A binder for this bacterial PqqD family protein faced a mixed chemical problem: covering a surface of β-strands on which aliphatic and aromatic side chains lay among acidic ones. It had to bury the greasy patches while giving nearby charges and exposed backbone suitable partners. All structures and binding outcomes described here came from computation, not measurement.

Target sequence: MKIKTMEIYKDNKPISRSIDLYLESDKLILLSYDSCKGFSEERIITVEDIDSLKKAMNVESDDDLFNKIKADYSKADAVDQFVNFLTDHEVQYIYHRFTN

Starting binder, a helical minibinder of 94 residues: SEEERVRRQAERLMRMIERLFEVFGPSEDALREIEKVKGDPERLVRLAMVILFLMLTKILGPEVSEEAQRAMSRKEMIDFLEAKVKEAIEEKRQ

A model of the two together, with the target as the first chain:
Amino acid sequence: MKIKTMEIYKDNKPISRSIDLYLESDKLILLSYDSCKGFSEERIITVEDIDSLKKAMNVESDDDLFNKIKADYSKADAVDQFVNFLTDHEVQYIYHRFTN
Amino acid sequence: SEEERVRRQAERLMRMIERLFEVFGPSEDALREIEKVKGDPERLVRLAMVILFLMLTKILGPEVSEEAQRAMSRKEMIDFLEAKVKEAIEEKRQ
């Protein structure tokens, strides 16, 4: 398995939010972890057709894909914005959400 | 404490990864990424869950992703991943 990771956003106002990218050969995962006292939430977007994503974002390499996502989505509402983008460009994705 | 719970989760997930690496072969890239976050148990839990998910989907097939959607908490996801690790190892040894 070849895996690349990148932190694209980190903030702690008013709650802690950490957003990371993971890329493995055919899949891209964007994971948002929110936490405060007594509560946490994970939201995970999985794109299994990475070529479709690359076309939608007009990039050709994995490095350009990572750099483009970081440039466009290094912000607090990245999950919502990324889902909107995927939906608008008909890029298939799987959404997981769970809390503690 | 919450810190202790997260540390135990990280240890549990790492044992799953180690079992898969023993049976299916290690990944140098995954080990490198794990080393980067080793001092942060919360980040390690998240990375370990992602690694397990990606490995299990390759080993057992795409239905792992659909089944994982039923998990509603981190605990349920970890329990699910452990069950799938056992399944993967059993299938390999048959």

Each variant was built on the best design so far, the incumbent, and compared with it. Every swap was in the binder, and the residues named as its contacts belong to the target. Both chains had an E42, so that residue is identified by chain.

The first variant combined V to M at position 50 with M to F at position 77, whose original side chains rested on Y22 and F98, respectively. Predicted affinity was higher, and this became the incumbent. M50 reached beyond Y22 to I29 and L31, while F77 set an aromatic ring against F98. Either could have improved nonpolar burial, but the pairing left their shares unknown.

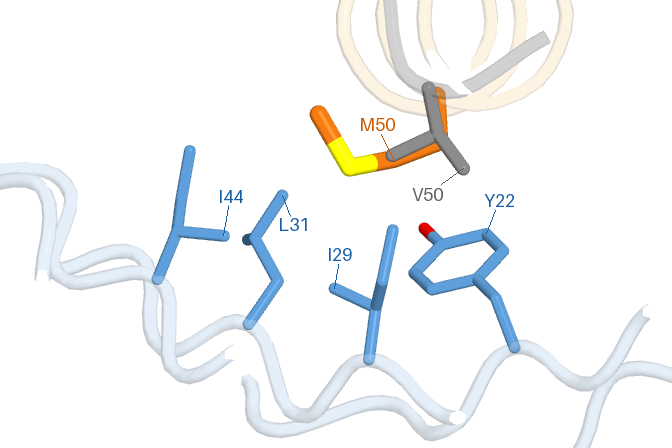
V to M at position 50 beside target Y22, I29, L31 and I44, with the old side chain gray, the new one orange and target residues blue. Only one of the repeated predictions is pictured each time, with dashes for its possible hydrogen bonds; a bond that most other predictions lack is treated as absent in the text.

Next came K to E at position 58, where lysine had formed a salt bridge with E24, and S to M at position 73, which grazed the target's C-terminus. Computed binding went down. E58 found a salt bridge with K27 but put a negative charge beside E24, a plausible cost. M73 remained peripheral.

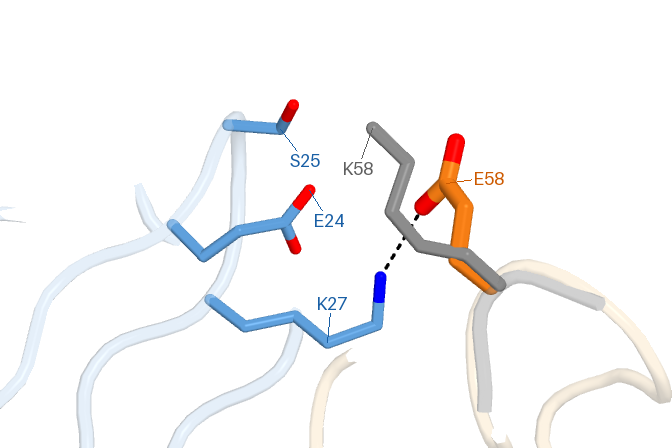
K to E at position 58, with target E24, S25 and K27.

Three swaps followed: E to Q at position 42, which hydrogen-bonded to Y33; M to V at position 50, on the hydrophobic patch; and M to G at position 72, whose backbone paired with T99. The set was predicted to be neutral, and the incumbent stayed. Q42 and G72 preserved the hydrogen bonds, which apparently needed neither the charge nor the methionine side chain. V50 gave up L31, which the binder's R46 picked up.

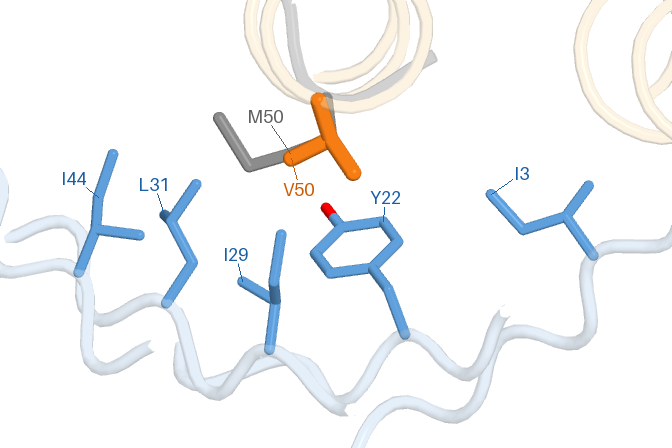
M to V at position 50, with target I3, Y22, I29, L31 and I44.

Another variant carried K to R at position 58, the partner of E24; A to M at position 71, which skimmed R97 and F98; and R to H at position 74, which bridged to target E42. It was predicted to destabilize the complex severely. R58 retained its salt bridge and M71 packed on F98, but H74 offered target E42 only a hydrogen bond, and the binder's E42 left Y33. Shorter and mostly uncharged, histidine was the likeliest culprit.

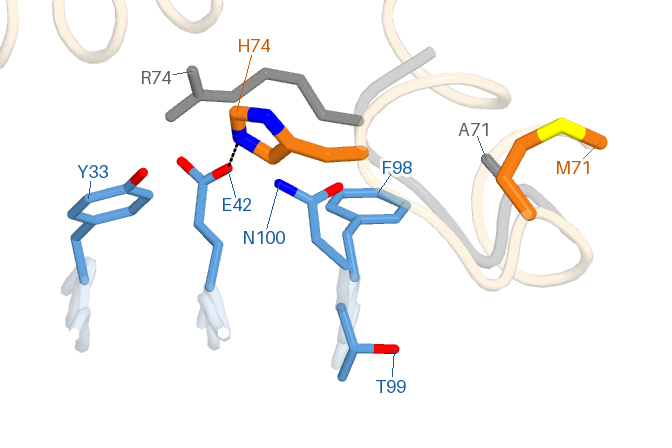
R to H at position 74 and A to M at position 71, with target Y33, E42, F98, T99 and N100.

M to H at position 49 and A to Y at position 68 replaced residues that only brushed target E42 and H96, respectively. Predicted affinity was far lower. H49 made little contact, and although Y68 packed on H96, the binder's S65 and Q69 lost hydrogen bonds to H96 and Y95. The large ring may have pushed the helix off that strand.

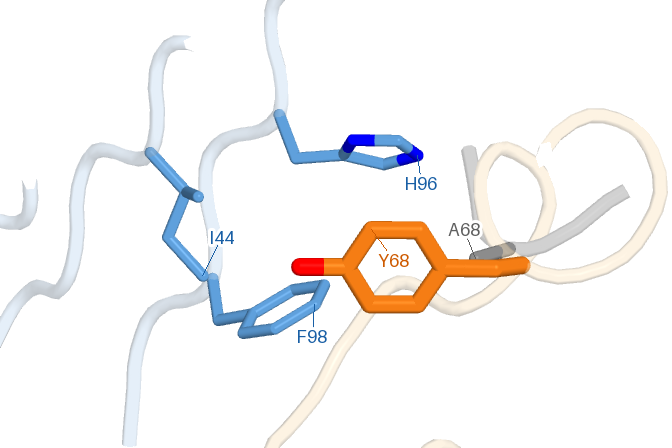
A to Y at position 68, with target I44, H96 and F98.

T to V at position 57, which lay against K27, came with A to S at position 68, near H96, and F to M at position 77, on F98. Computed binding fell sharply. The complex could not be modelled reliably, so there were no contacts to interpret. Loss of the aromatic ring was one suspect, though the starting design had managed with M77.

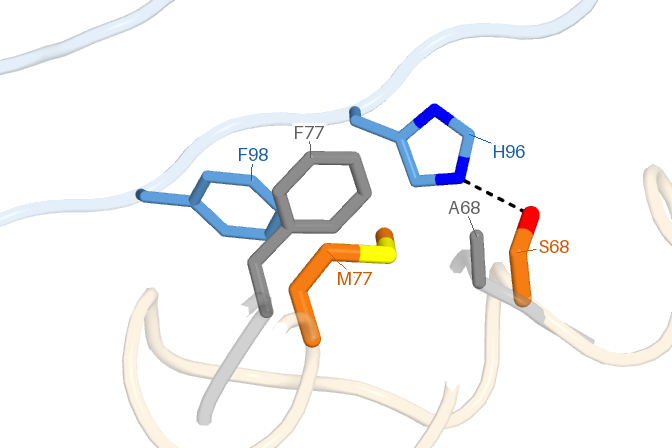
F to M at position 77 and A to S at position 68, with target H96 and F98.

M to V at position 50 was then paired with S to Q at position 65, where serine had hydrogen-bonded to E48 and, through its backbone, to H96. Predicted affinity hardly moved, and the incumbent remained. V50 kept only Y22, Q65 lay on I94, and the binder's A68 and A71 gained backbone hydrogen bonds to H96. Gains and losses may have cancelled, or both may have been small.

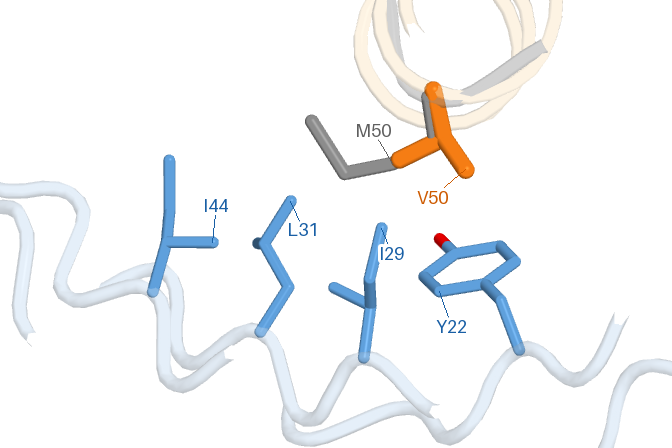
M to V at position 50, with target Y22, I29, L31 and I44.

The next swaps were E to Q at position 42, on Y33; M to L at position 50, on Y22, I29 and L31; and M to I at position 55, on M1. Together they were predicted to be strongly deleterious. No dependable binding geometry emerged. Q42 had been tolerated earlier, which pointed toward the branched replacements for the flexible methionines without singling out either.

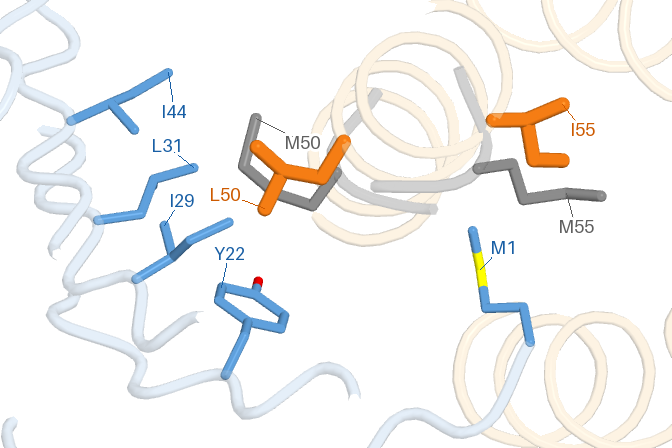
M to L at position 50 and M to I at position 55, with target M1, Y22, I29, L31 and I44.

I to L at position 51 and A to V at position 68 altered residues at the fringes of M1 and I3, and of H96, respectively. The pair was predicted to diminish binding. L51 packed on I3 and V68 on H96 and F98, yet the binder's Q69 lost its hold on I94, Y95 and H96. As with tyrosine, added bulk at position 68 seemed to displace neighboring contacts.

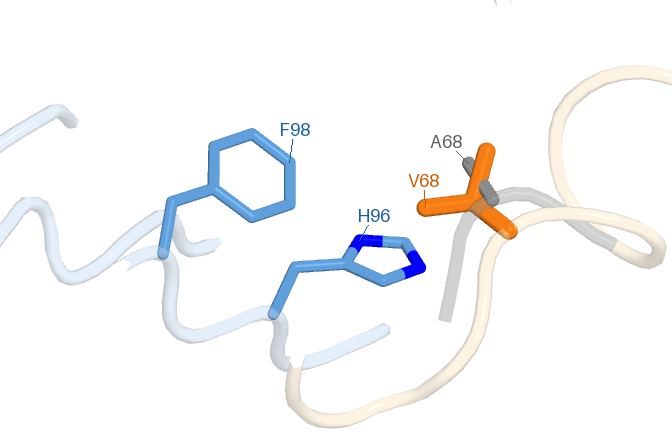
A to V at position 68, with target H96 and F98.

M to R at position 49, at the edge of target E42, was tried with M to V at position 50, on the hydrophobic patch. Computed binding went down. R49 made a salt bridge with target E42, but V50 held only Y22, and backbone hydrogen bonds to I3, H96 and N100 disappeared. Since V50 had appeared in two neutral variants, the arginine was the more suspect, perhaps crowding an acid already served by the binder's R74.

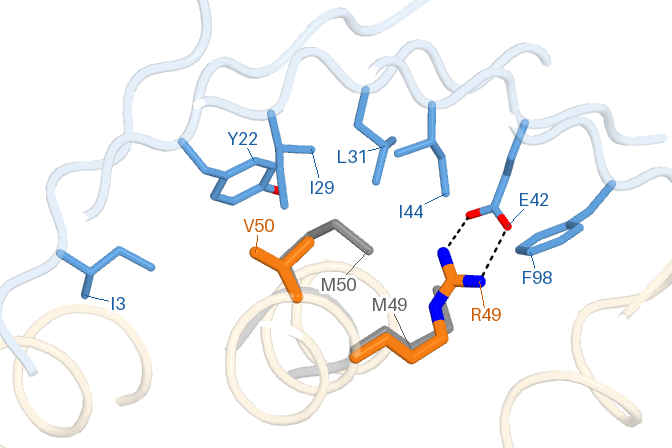
M to V at position 50 and M to R at position 49, with target I3, Y22, I29, L31, E42, I44 and F98.

R to Y at position 43 and K to L at position 58 replaced the salt-bridge partners of E7 and D20, and of E24, respectively. The predicted effect was deleterious. Y43 hydrogen-bonded to D20 and L58 packed on M1 and E24, but neutral contacts probably made poor substitutes for positive charges beside these acids.

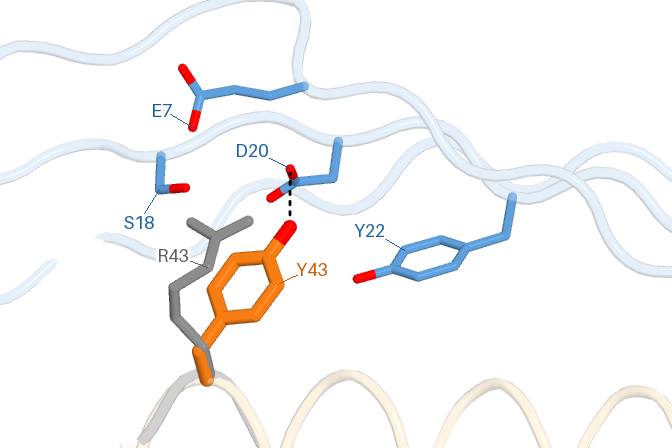
R to Y at position 43, with target E7, S18, D20 and Y22.

One variant joined M to L at position 49, marginal to target E42; L to A at position 54, nestled among I3, E24, K27 and I29; and R to Q at position 74, the salt-bridge partner of target E42. Predicted affinity dropped steeply. The binder had no trustworthy placement, and the loss of either central packing or a charge pair could have been responsible.

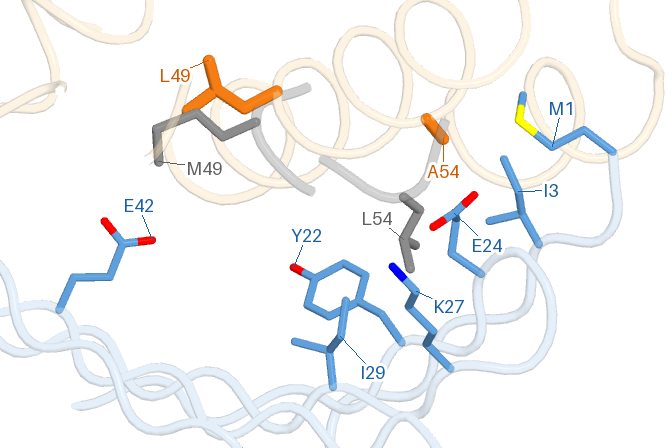
L to A at position 54 and M to L at position 49, with target M1, I3, Y22, E24, K27, I29 and E42.

L to V at position 54, in that same niche, accompanied S to Y at position 65, bonded to E48 and H96, and S to L at position 73, loosely near the C-terminus. This combination was predicted to destabilize the complex. Y65 kept its hydrogen bonds and added packing, while L73 stayed marginal. V54, however, no longer reached I3 or I29, and the binder's K58 lost its salt bridge with E24, suggesting that valine was too short.

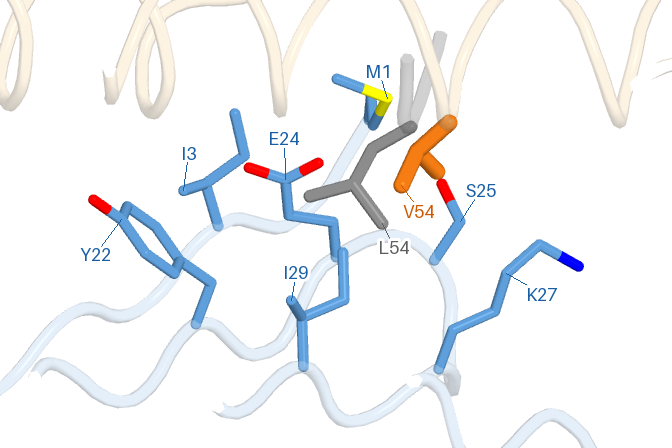
L to V at position 54, with target M1, I3, Y22, E24, S25, K27 and I29.

E to N at position 33, which hydrogen-bonded to T5, was combined with S to N at position 65, the partner of E48 and H96. Computed binding was essentially unchanged, so the incumbent stood. N33 still touched T5 without the hydrogen bond, while N65 bonded to K27 and E48 and lay on I94. Both positions appeared to accept alternative polar side chains.

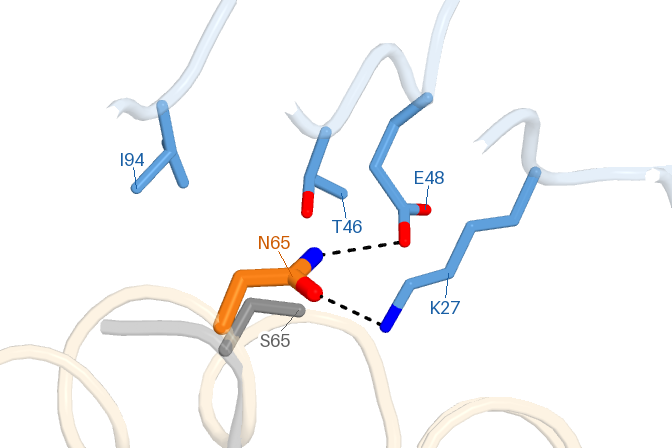
S to N at position 65, with target K27, T46, E48 and I94.

E to L at position 42 and F to G at position 77 changed the residues facing Y33 and F98. The predicted loss of affinity was large. No credible complex was obtained. Leucine could not hydrogen-bond to Y33, and glycine both removed the ring and tends to loosen helices, so either could have mattered.

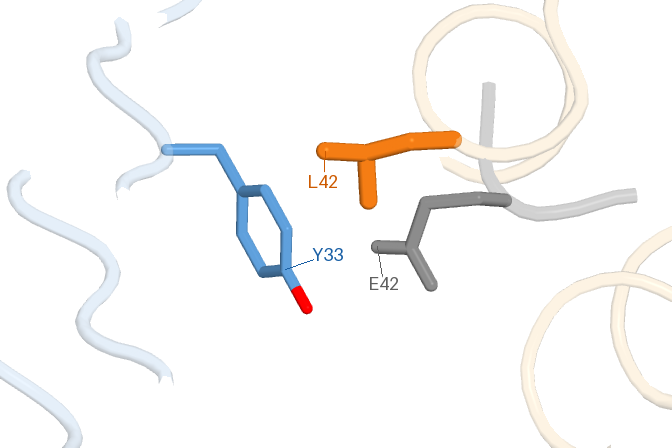
E to L at position 42, with target Y33.

R to V at position 46, which lay on Y33, went with A to G at position 71, lightly touching R97 and F98. These swaps were predicted to diminish binding greatly. V46 packed on L31, Y33 and target E42, but G71 had no lasting contact, and interactions with T5, I29 and H96 faded. Removing a positive charge near target acids, or making the loop floppier, may have unsettled the interface.

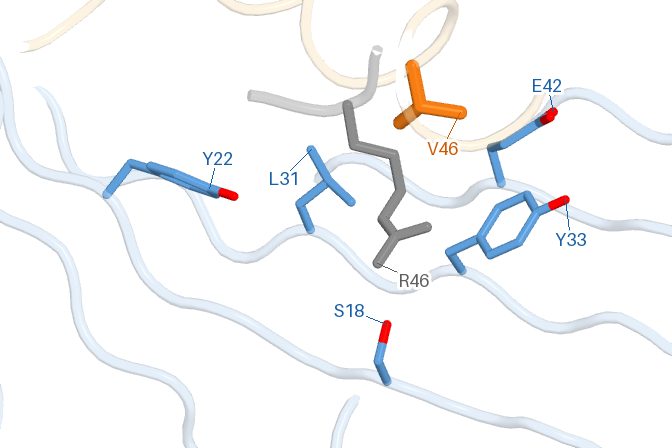
R to V at position 46, with target S18, Y22, L31, Y33 and E42.

D to S at position 29, which touched K2 and bonded to the backbone of I3, was joined by A to V at position 30, just short of I3, and S to Q at position 65, bonded to E48 and H96. The variant was predicted to boost binding and became the incumbent. S29 hydrogen-bonded to the backbones of both M1 and I3, while V30 stayed marginal. Q65 lay on I94, and the binder's A68 and A71 again bonded to H96. Better backbone hydrogen bonding was a reasonable explanation, though no swap was isolated.

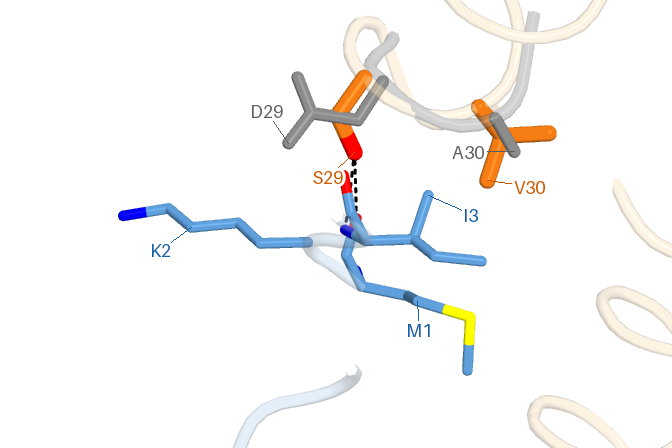
D to S at position 29 and A to V at position 30, with target M1, K2 and I3.

That design then received M to Y at position 50, on the hydrophobic patch; I to L at position 51, close to I3; and F to T at position 53, on I29. Computed binding went down drastically. Its placement was too uncertain to read, but tyrosine may have overfilled the patch while threonine left I29 poorly covered.

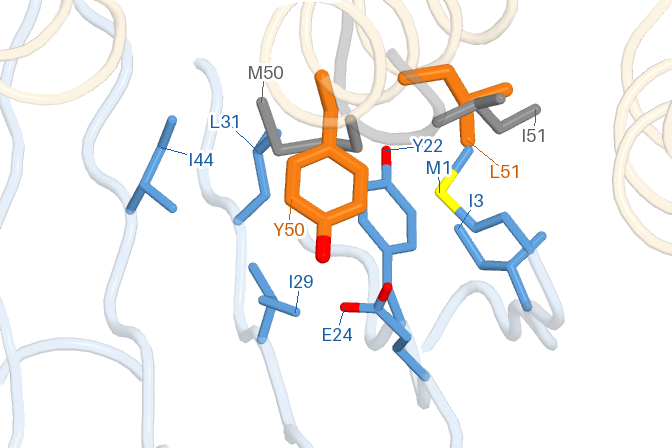
M to Y at position 50 and I to L at position 51, with target M1, I3, Y22, E24, I29, L31 and I44.

S to W at position 29, bonded to M1 and I3, was tested with S to L at position 73, near the C-terminus, and R to H at position 74, paired with target E42. Predicted affinity was much lower. W29 rested on K2 without either backbone hydrogen bond, and L73 added little. As before, H74 traded the salt bridge for a hydrogen bond and the binder's E42 left Y33, so there were probably losses at both ends of the site.

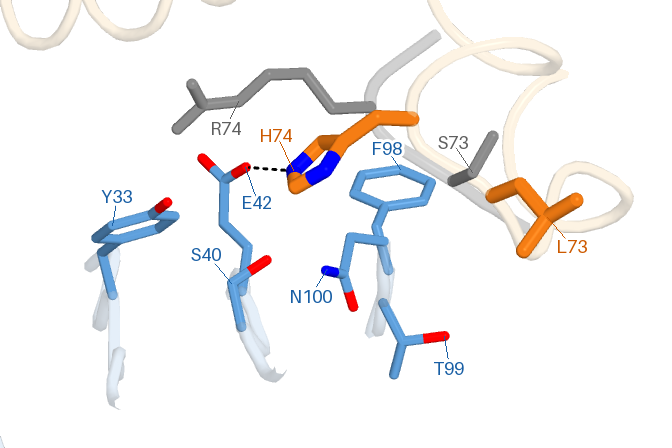
R to H at position 74 and S to L at position 73, with target Y33, S40, E42, F98, T99 and N100.

The best design overall carried S29, V30, M50, Q65 and F77. Its predicted affinity was far higher than that of the start, and its interface was modelled with confidence.

Final binder: SEEERVRRQAERLMRMIERLFEVFGPSESVLREIEKVKGDPERLVRLAMMILFLMLTKILGPEVQEEAQRAMSRKEFIDFLEAKVKEAIEEKRQ

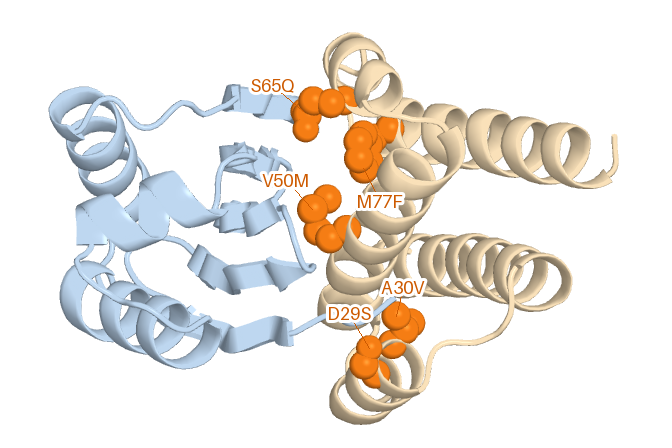
The whole final complex, with the target pale blue, the binder pale orange and side chains that differ from the start as orange spheres.

For this target, the predictions favored a hydrophobic center bordered by positive charges, although every lesson rested on combined swaps. The center was binder M50, F53 and L54 over target Y22, I29 and L31, with valine sometimes tolerated at position 50, and binder F77 covered target F98 nearby. Binder R43 and R46 faced target D20, K58 faced target E24, and R74 faced target E42. At the edges, the predictions favored serine at binder position 29 for the target's N-terminal backbone, a polar residue at 42 for target Y33, glutamine or a smaller polar residue at 65, and alanine at 68 and 71 beside target H96. They disfavored removing the positive charges, shortening binder L54, and adding bulk at position 29 or 68. Extra contacts often came with lower predicted affinity when existing hydrogen bonds or salt bridges were lost along the way.